# Shaping a minibinder for a Symbiodinium dioxygenase

The target is an Fe2OG dioxygenase domain-containing protein from Symbiodinium, possibly just one domain of it. Its binding site spans helices, strands and the loops between them.

Target sequence: MRAVCGLQAKTRRGELRSTVGASWTTTFLHTNGEFQKREPELVSRIRALAAKVNCEEGWSMPVEEGNLRCIEHHEYLNGGGLADHHHRDTGSLVTIDLMLSEASSGGEFCTLEADGLLREHDFHRGDAIVFPSHKPHSVGQITSGRRSVLIVEIWPGLPRSCAHRCVGDPEAACDFGVMDSARENMRYLFAR

Starting 83-residue binder: MKKRYDGDSSFEDLIAYLDDILSDLESGGGGGFIIRNPYDVDFDDDDFDLYDYLDSDDYDDPDSPAFRRFISRMPVTYVRPRR

Structure prediction before any mutation:
């Protein structure tokens, strides 16, 4: 991490093309294990939050055996968003979304629900939202201000150190059989 | 105290902000309140076969009723600071 006046650990602009171009800036804080080395206690506290939710909700996912897939800061500027309503964190077990700074308007965290409708969530600065990573979610277009979140994903793969998105990346540095793991991960949610 | 984190913030500012957020979520006797998603729609019944669904062409079809039953088992959970 080389930040002096802002996060200068360099980022790849995330664009997920769907019906409307998504636009945000991602800082991959987990790169080369830097965040984990510098702030092991914060990582432990975030993982404890996920484990608590997993246990109390009865998801029974193996989150304690999982590894840190990513710690990402996402910043959405005016006109940005994640318009793909079917976006999900394929391959991960659980996602933790920490609201750092809310947009002045727009930027609603949304999920696609079983009735086929999008639900806007009342997600405020200082809240955490924790969900099984395959839950479809999206971010409404920012119409004023900036939206910042910290995203942490835990997965059954190896600890990730790369500074790019692994899903859909053919470079193999992040390879762990994403689709096979996705099917295995979802079995836990349907076990009785 | 800085209440917002953005692209102009330093790494040290982020760490301090995360510490504050996590401390607030942890306060009140072992953590914040877990709040279940109020939009829970109950489609659970014994007719849904997960393994057939996972092997089907409907797995990623958002318009299929099977896909919608699948996502009904994935609630979103809030953790909020104690008031």
């Amino acid at each position: 991490m080389r930040a002096v006046c802002g996060l200068q650990a360099k980022t790849r602009r995330g664009e997920l093309r769907s019906t409307v171009g998504a636009s945000w800036t991602t800082t991959f804080l987990h790169t080369n294990g830097e965040f984990q080395k510098r702030e092991p206690e914060l990582v432990s506290r975030i993982r404890a939050l996920a484990a608590k939710v997993n246990c109390e909700e009865g998801w029974s996912m193996p989150v304690e055996e999982g590894n840190l897939r990513c710690i990402e800061h996402h910043e959405y500027l005016n006109g940005g968003g994640l318009a793909d309503h079917h976006h999900r964190d394929t391959g991960s077990l659980v996602t933790i979304d920490l609201m750092l700074s809310e947009a002045s308007s727009g930027g609603e965290f949304c999920t696609l629900e079983a009735d086929g409708l999008l639900r806007e969530h009342d997600f405020h600065r200082g809240d955490a939202i924790v969900f099984p990573s395959h839950k479809p979610h999206s971010v409404g277009q920012i119409t004023s201000g900036r939206r910042s979140v910290l995203i942490v994903e835990i997965w059954p793969g190896l600890p990730r150190s790369c500074a790019h998105r692994c899903v859909g990346d053919p470079e193999a540095a992040c390879d762990f059989g994403v689709m096979d793991s996705a099917r295995e991960n979802m079995r836990y949610l349907f076990a009785r | 105290m800085k209440k917002r984190y953005d692209g102009d913030s330093s790494f040290e500012d982020l760490i301090a902000y995360l510490d504050d957020i996590l401390s607030d979520l942890e306060s009140g006797g072992g953590g914040g309140f877990i709040i279940r998603n109020p939009y829970d729609v109950d489609f659970d019944d014994d007719d849904f076969d997960l393994y057939d669904y996972l092997d089907s062409d409907d797995y990623d079809d958002p318009d299929s009723p099977a896909f919608r039953r699948f996502i009904s088992r994935m609630p979103v959970t809030y953790v909020r600071p104690r008031r």

Every structure here is computed, and every binding outcome is deduced from those models without any measurement. Each mutant is compared with the parent sequence, the best design up to that point. Mutated residues always belong to the binder, and the residues they contact belong to the target.

## The second strand and the helices

What happens with methionine in place of Arg68 and tyrosine in place of Val79?

Predicted affinity is lower. In the third helix, Met68 gives up arginine's packing against Ala114 and Gly116. Tyr79, on the second strand, keeps its contacts and adds Val53 and hydrogen bonds to Lys52 and Glu56. The loss cannot be assigned to either mutation.

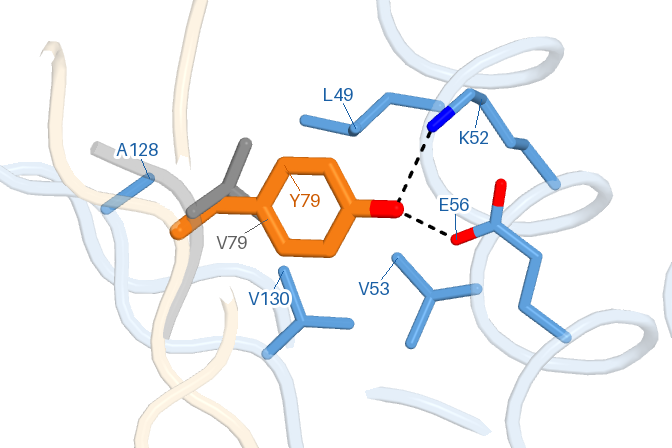
Tyrosine in place of Val79 near Leu49, Lys52, Val53 and Glu56, with the old side chain gray, the new one orange and target residues blue. The close-ups each come from a single predicted structure, whose polar contacts are dashed; the description keeps to bonds found in a majority of the models.

How does the binder fare with glutamine in place of Ser23 and tyrosine in place of Leu54?

Predicted affinity is about the same. Gln23, in the first helix, loses serine's hydrogen bond to Arg45. Tyr54, in the second, stays against Arg183 and also reaches Ala182.

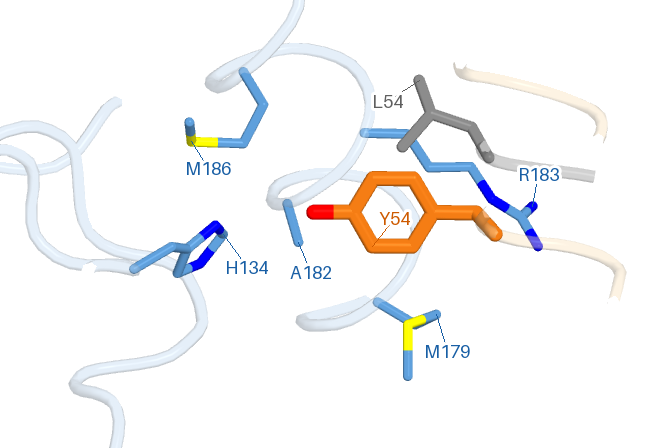
Tyrosine in place of Leu54, with target Ala182, Arg183 and Met186.

What about phenylalanine in place of Leu25?

There is little change in predicted affinity. This first-helix leucine only grazes the target, while the larger ring rests on Leu49 and Ala128. Extra packing evidently need not help.

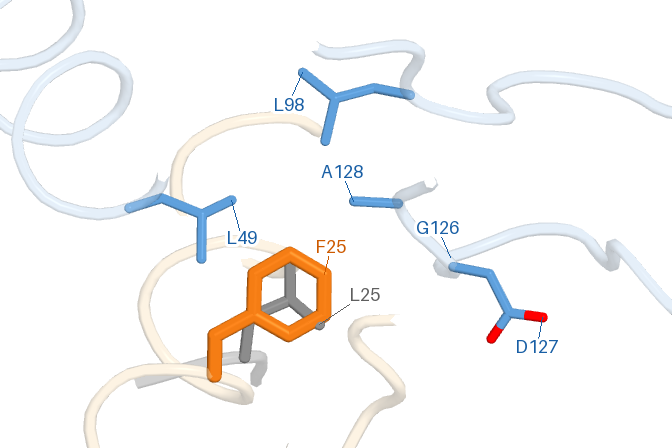
Phenylalanine in place of Leu25, with target Leu49, Leu98 and Ala128.

What does isoleucine in place of Val76 do?

Predicted affinity holds steady. Just before the second strand, isoleucine keeps valine's contacts with Thr111, His121, Ile129 and Lys135 and adds Phe131. Either branched side chain seems to fit.

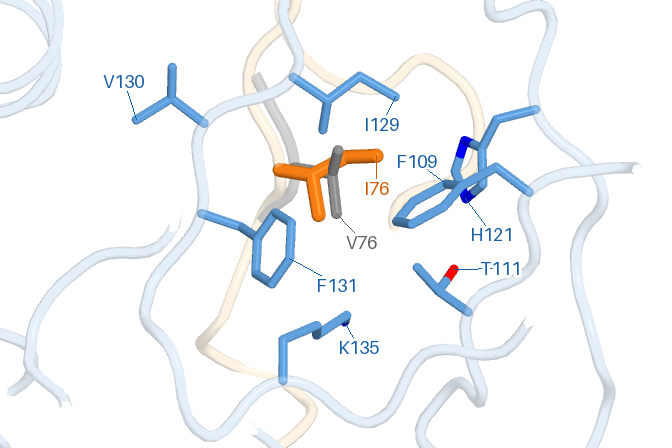
Isoleucine in place of Val76, with target Thr111, His121, Ile129 and Phe131.

What follows from tyrosine in place of Phe11 and leucine in place of Arg68?

Predicted affinity is higher, and this mutant becomes the parent sequence. In the first helix, Tyr11 stays against Leu7 and Phe35, leaves Arg38 and hydrogen-bonds to Glu39, an acid well suited to its hydroxyl. Leu68 trades Ala114 and Gly116 for His86. Either mutation could be responsible.

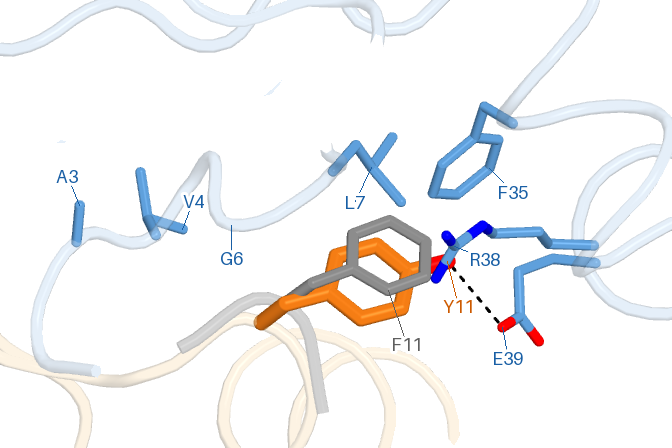
Tyrosine in place of Phe11, with target Leu7, Phe35, Arg38 and Glu39.

## Around the third helix

How do tyrosine in place of Leu54 and phenylalanine in place of Met74 work together?

They leave predicted affinity roughly unchanged. Tyr54 adds a backbone hydrogen bond to Arg183 and packing on Phe190. In the loop after the third helix, Phe74 keeps Pro132, Leu189 and the backbone bond to Lys135, but swaps packing on His134 and Lys135 for Trp59 and Arg192.

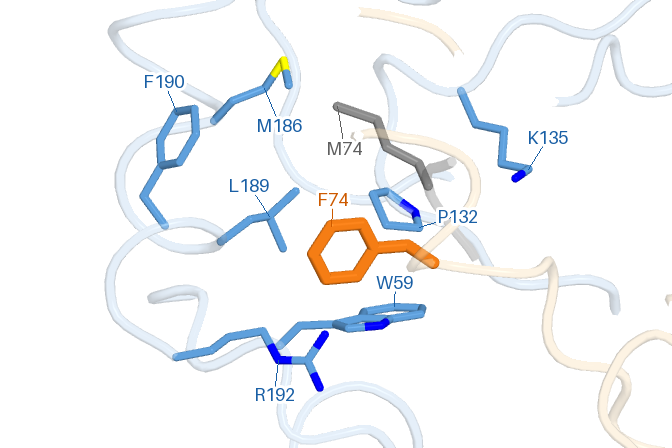
Phenylalanine in place of Met74, with target Trp59, Pro132, Leu189 and Arg192.

What is the effect of glutamate in place of Pro62?

The mutant has higher predicted affinity, so Glu62 is carried forward. Proline, in the loop before the third helix, scarcely reaches Arg88, whereas glutamate forms a salt bridge with it. Pairing opposite charges is the likely explanation.

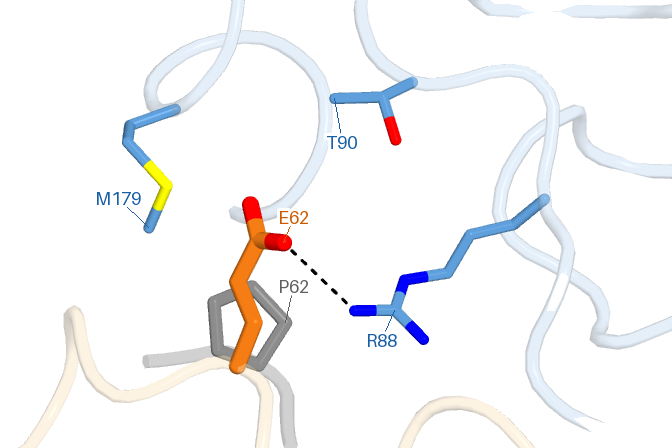
Glutamate in place of Pro62, with target Arg88, Thr90 and Met179.

What comes of leucine in place of Met1 and alanine in place of Ile71?

Predicted affinity is similar. Neither residue at position 1 holds a lasting contact. In the third helix, the smaller Ala71 loses Arg88 but keeps Pro136, suggesting that isoleucine's bulk is dispensable.

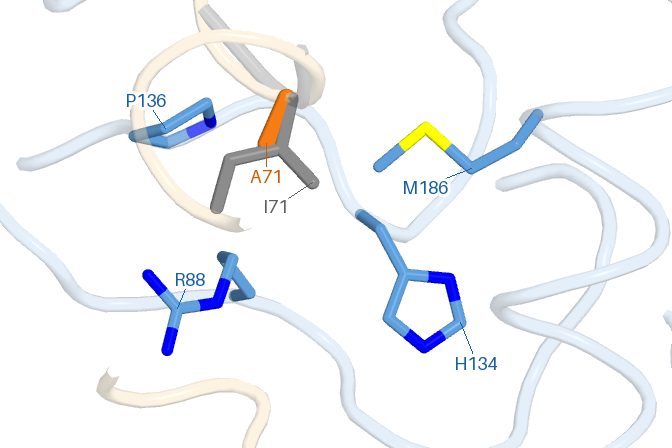
Alanine in place of Ile71, with target Arg88, His134 and Pro136.

What about lysine in place of Arg4, tryptophan in place of Glu62 and leucine in place of Phe67?

Predicted affinity barely moves. Lys4 eases a like-charge encounter with Arg125, while Leu67 largely loses phenylalanine's packing on Arg88 and Met186. Trp62 exchanges the salt bridge for a backbone hydrogen bond to Arg88 and packing on Met179, Ala182 and Met186. The binder's Asp63 now pairs with Arg88, perhaps compensating.

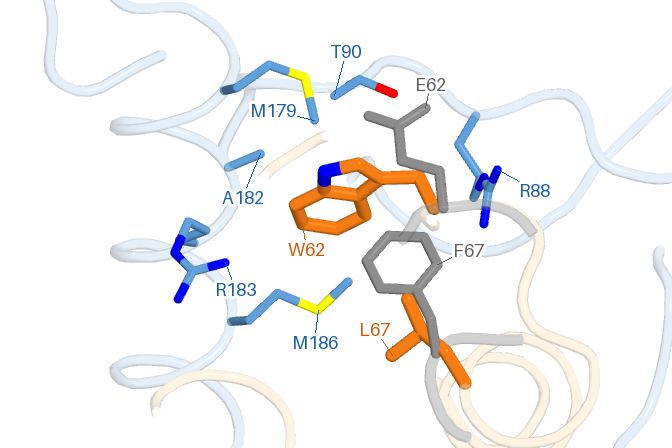
Tryptophan in place of Glu62 and leucine in place of Phe67, with target Arg88, Met179, Ala182 and Met186.

## The second strand and the loop leading into it

What happens with alanine in place of Leu25 and aspartate in place of Tyr78?

Predicted affinity is far lower, and the binder shifts position. Ala25 packs on Leu49, but Asp78 loses the tyrosine's hydrogen bond to His121 and its packing on His121 and Ile129. A short, charged side chain probably cannot stand in for that ring, though Ala25 may contribute.

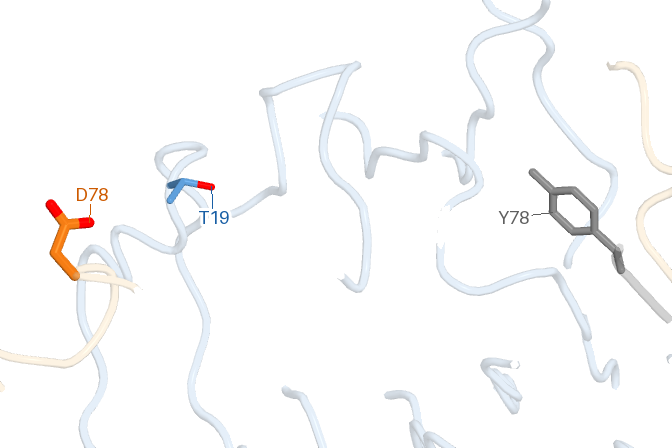
Aspartate in place of Tyr78, with target Thr19 and the parent binder superimposed on the mutant's pose.

How does threonine in place of Tyr78 fare alone?

It gives lower predicted affinity. Threonine touches Asp127 but loses His121 and Ile129. As it too carries a hydroxyl, tyrosine's reach and aromatic surface appear to be what matter.

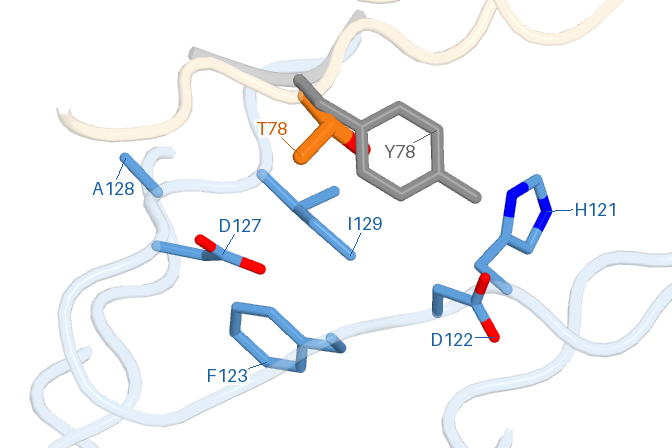
Threonine in place of Tyr78, with target His121, Asp127 and Ile129.

What results from phenylalanine in place of Tyr5 and tyrosine in place of Met74?

The pose changes, and predicted affinity is much lower. Near the binder's N-terminus, Phe5 still packs on His73 and Leu100 but loses hydrogen bonds to His73 and Ser101. Tyr74 gains Trp59 but retains only Pro132 from methionine's pocket. Since Phe74 is tolerated in an earlier mutant, the hydroxyl removed at 5 or the one added at 74 may be the cause.

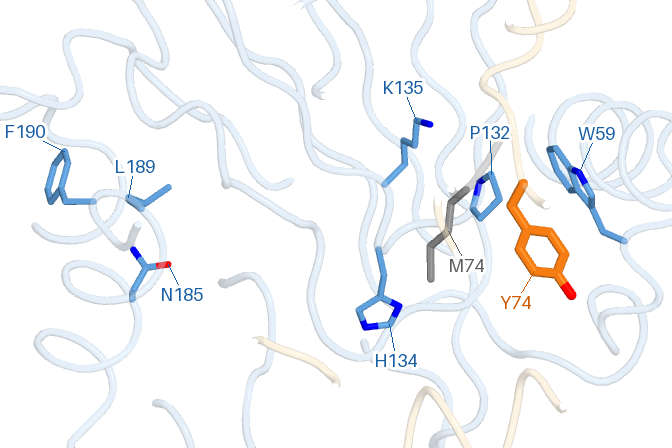
Tyrosine in place of Met74, with target Trp59, Pro132, Lys135 and Leu189.

And leucine in place of Met74?

Predicted affinity is essentially unchanged. Leucine preserves the contacts with Pro132, His134 and Lys135, exchanging Asn185, Leu189 and Phe190 for Met186. A similarly sized nonpolar side chain seems sufficient.

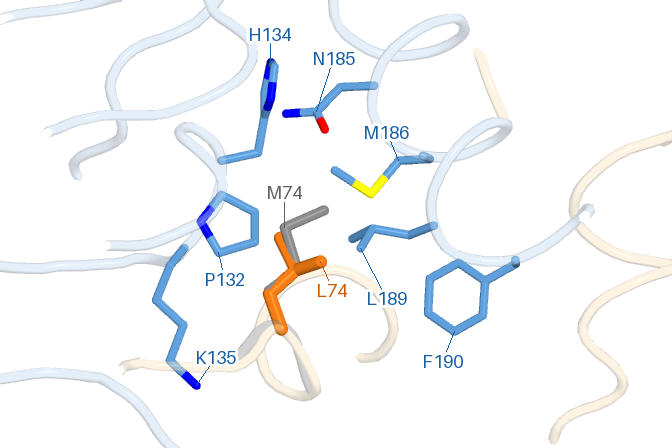
Leucine in place of Met74, with target Pro132, His134, Lys135 and Met186.

## The second helix and the surrounding surface

What does valine in place of Leu50 do?

Predicted affinity stays level. Both side chains pack on Phe190 from the second helix, so the shorter one apparently serves as well.

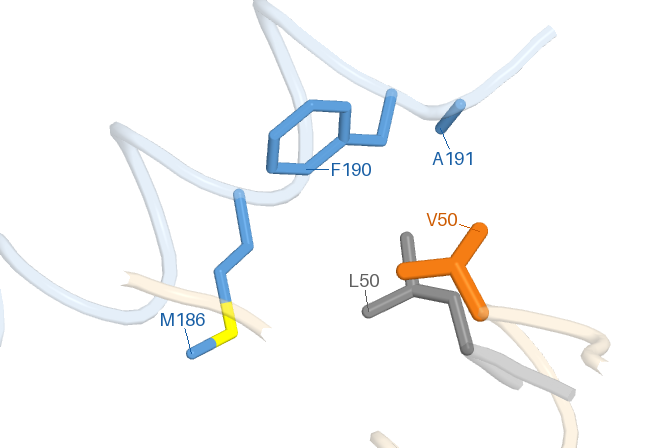
Valine in place of Leu50, with target Met186, Phe190 and Ala191.

What about asparagine in place of Phe43 and glutamate in place of Arg73?

This pair has lower predicted affinity. The polar Asn43 loses the ring's loop contact with Ala114, while Glu73 reverses a charge in the third helix yet still packs on Phe190. The lost packing is a plausible cause, but neither mutation is tested alone.

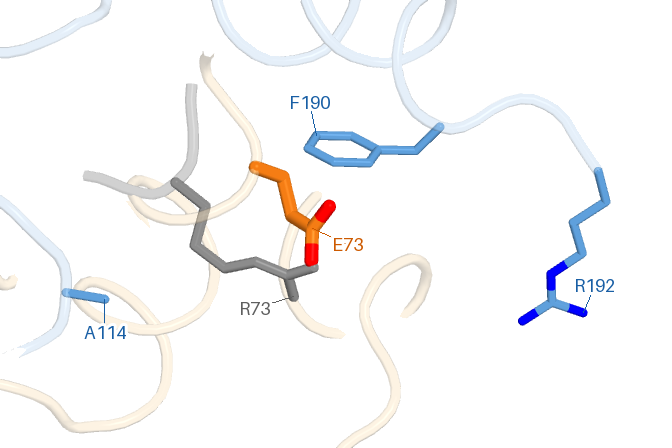
Glutamate in place of Arg73, with target Ala114, Phe190 and Arg192.

How does the binder respond to leucine in place of Ile34, isoleucine in place of Asp60 and leucine in place of Met74?

Predicted affinity is higher, and all three mutations enter the parent sequence. On the first strand, Leu34 adds Glu57 to its contacts with Val53 and Glu56. Ile60 has no stable contact, where aspartate only brushed Met179. Leu74 reproduces methionine's contacts and is neutral alone, so the gain probably involves the other mutations. Elsewhere, the binder's Phe48 and Tyr53 engage Met186 and Arg183 respectively, while its Glu62 loses the salt bridge.

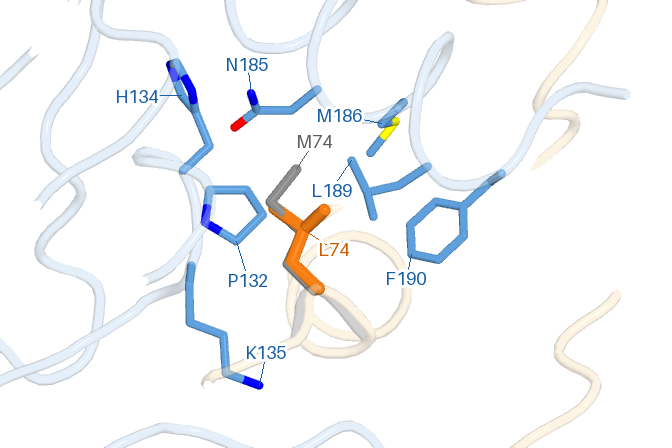
Leucine in place of Met74, with target Pro132, Lys135, Leu189 and Phe190.

What happens with histidine in place of Leu50 and glycine in place of Asp63?

Predicted affinity is lower. The more polar His50 loses leucine's packing on Met186, Phe190 and Ala191, and Gly63 removes a salt bridge to Arg88. Either loss could account for the result.

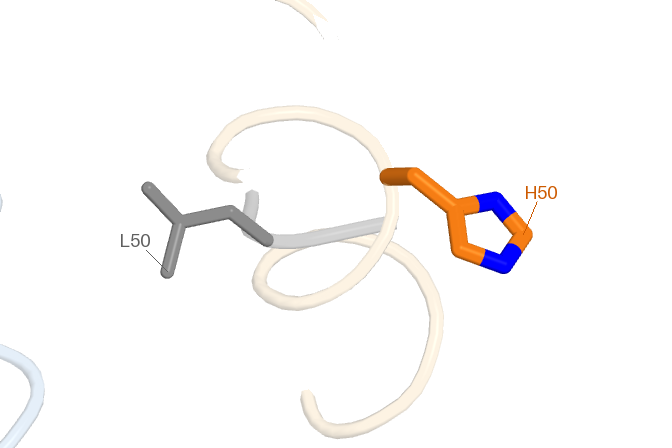
Histidine in place of Leu50, with the parent binder superimposed on the mutant's pose.

## What the target wants

The best design carries Tyr11, Leu34, Ile60, Glu62, Leu68 and Leu74. Its predicted affinity is far higher than the starting binder's, and its interface is modelled with confidence.

Final sequence: MKKRYDGDSSYEDLIAYLDDILSDLESGGGGGFLIRNPYDVDFDDDDFDLYDYLDSDDYIDEDSPAFLRFISRLPVTYVRPRR

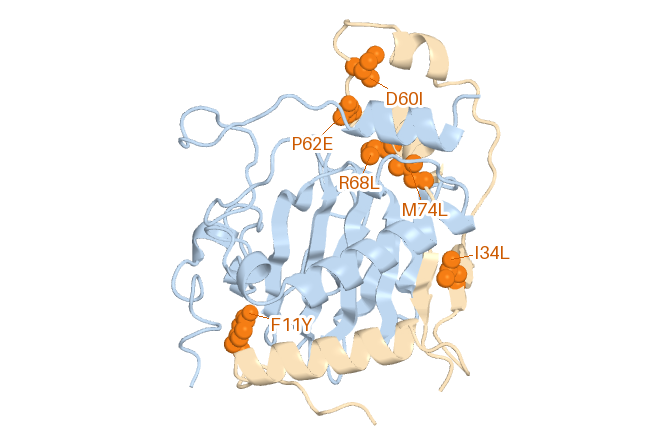
The final complex, with the target pale blue, the binder pale orange and the mutated side chains as orange spheres.

The predictions favor tyrosine at binder position 78, against the target's His121 and Ile129, and an acid at 62 or 63 to meet its Arg88. They also favor nonpolar side chains at binder positions 50 and 74: leucine or valine against the target's Phe190, and leucine or methionine beside its Pro132. With evidence only from combined mutations, they support the binder's Tyr5, Tyr11 and Phe43, facing the target's His73, Glu39 and Ala114 respectively. The final model also has the binder's Asp19 and Glu26 paired with the target's Arg45, and backbone bonds from binder positions 77 and 79 to the target's Val130 and Ala128.

The clearest thing to avoid is a short polar residue at binder position 78. Tyrosine at 74, histidine at 50 and asparagine at 43 are suspect, though none is isolated. Added bulk at 25, 54 or 76 brings more contact without a predicted gain in affinity.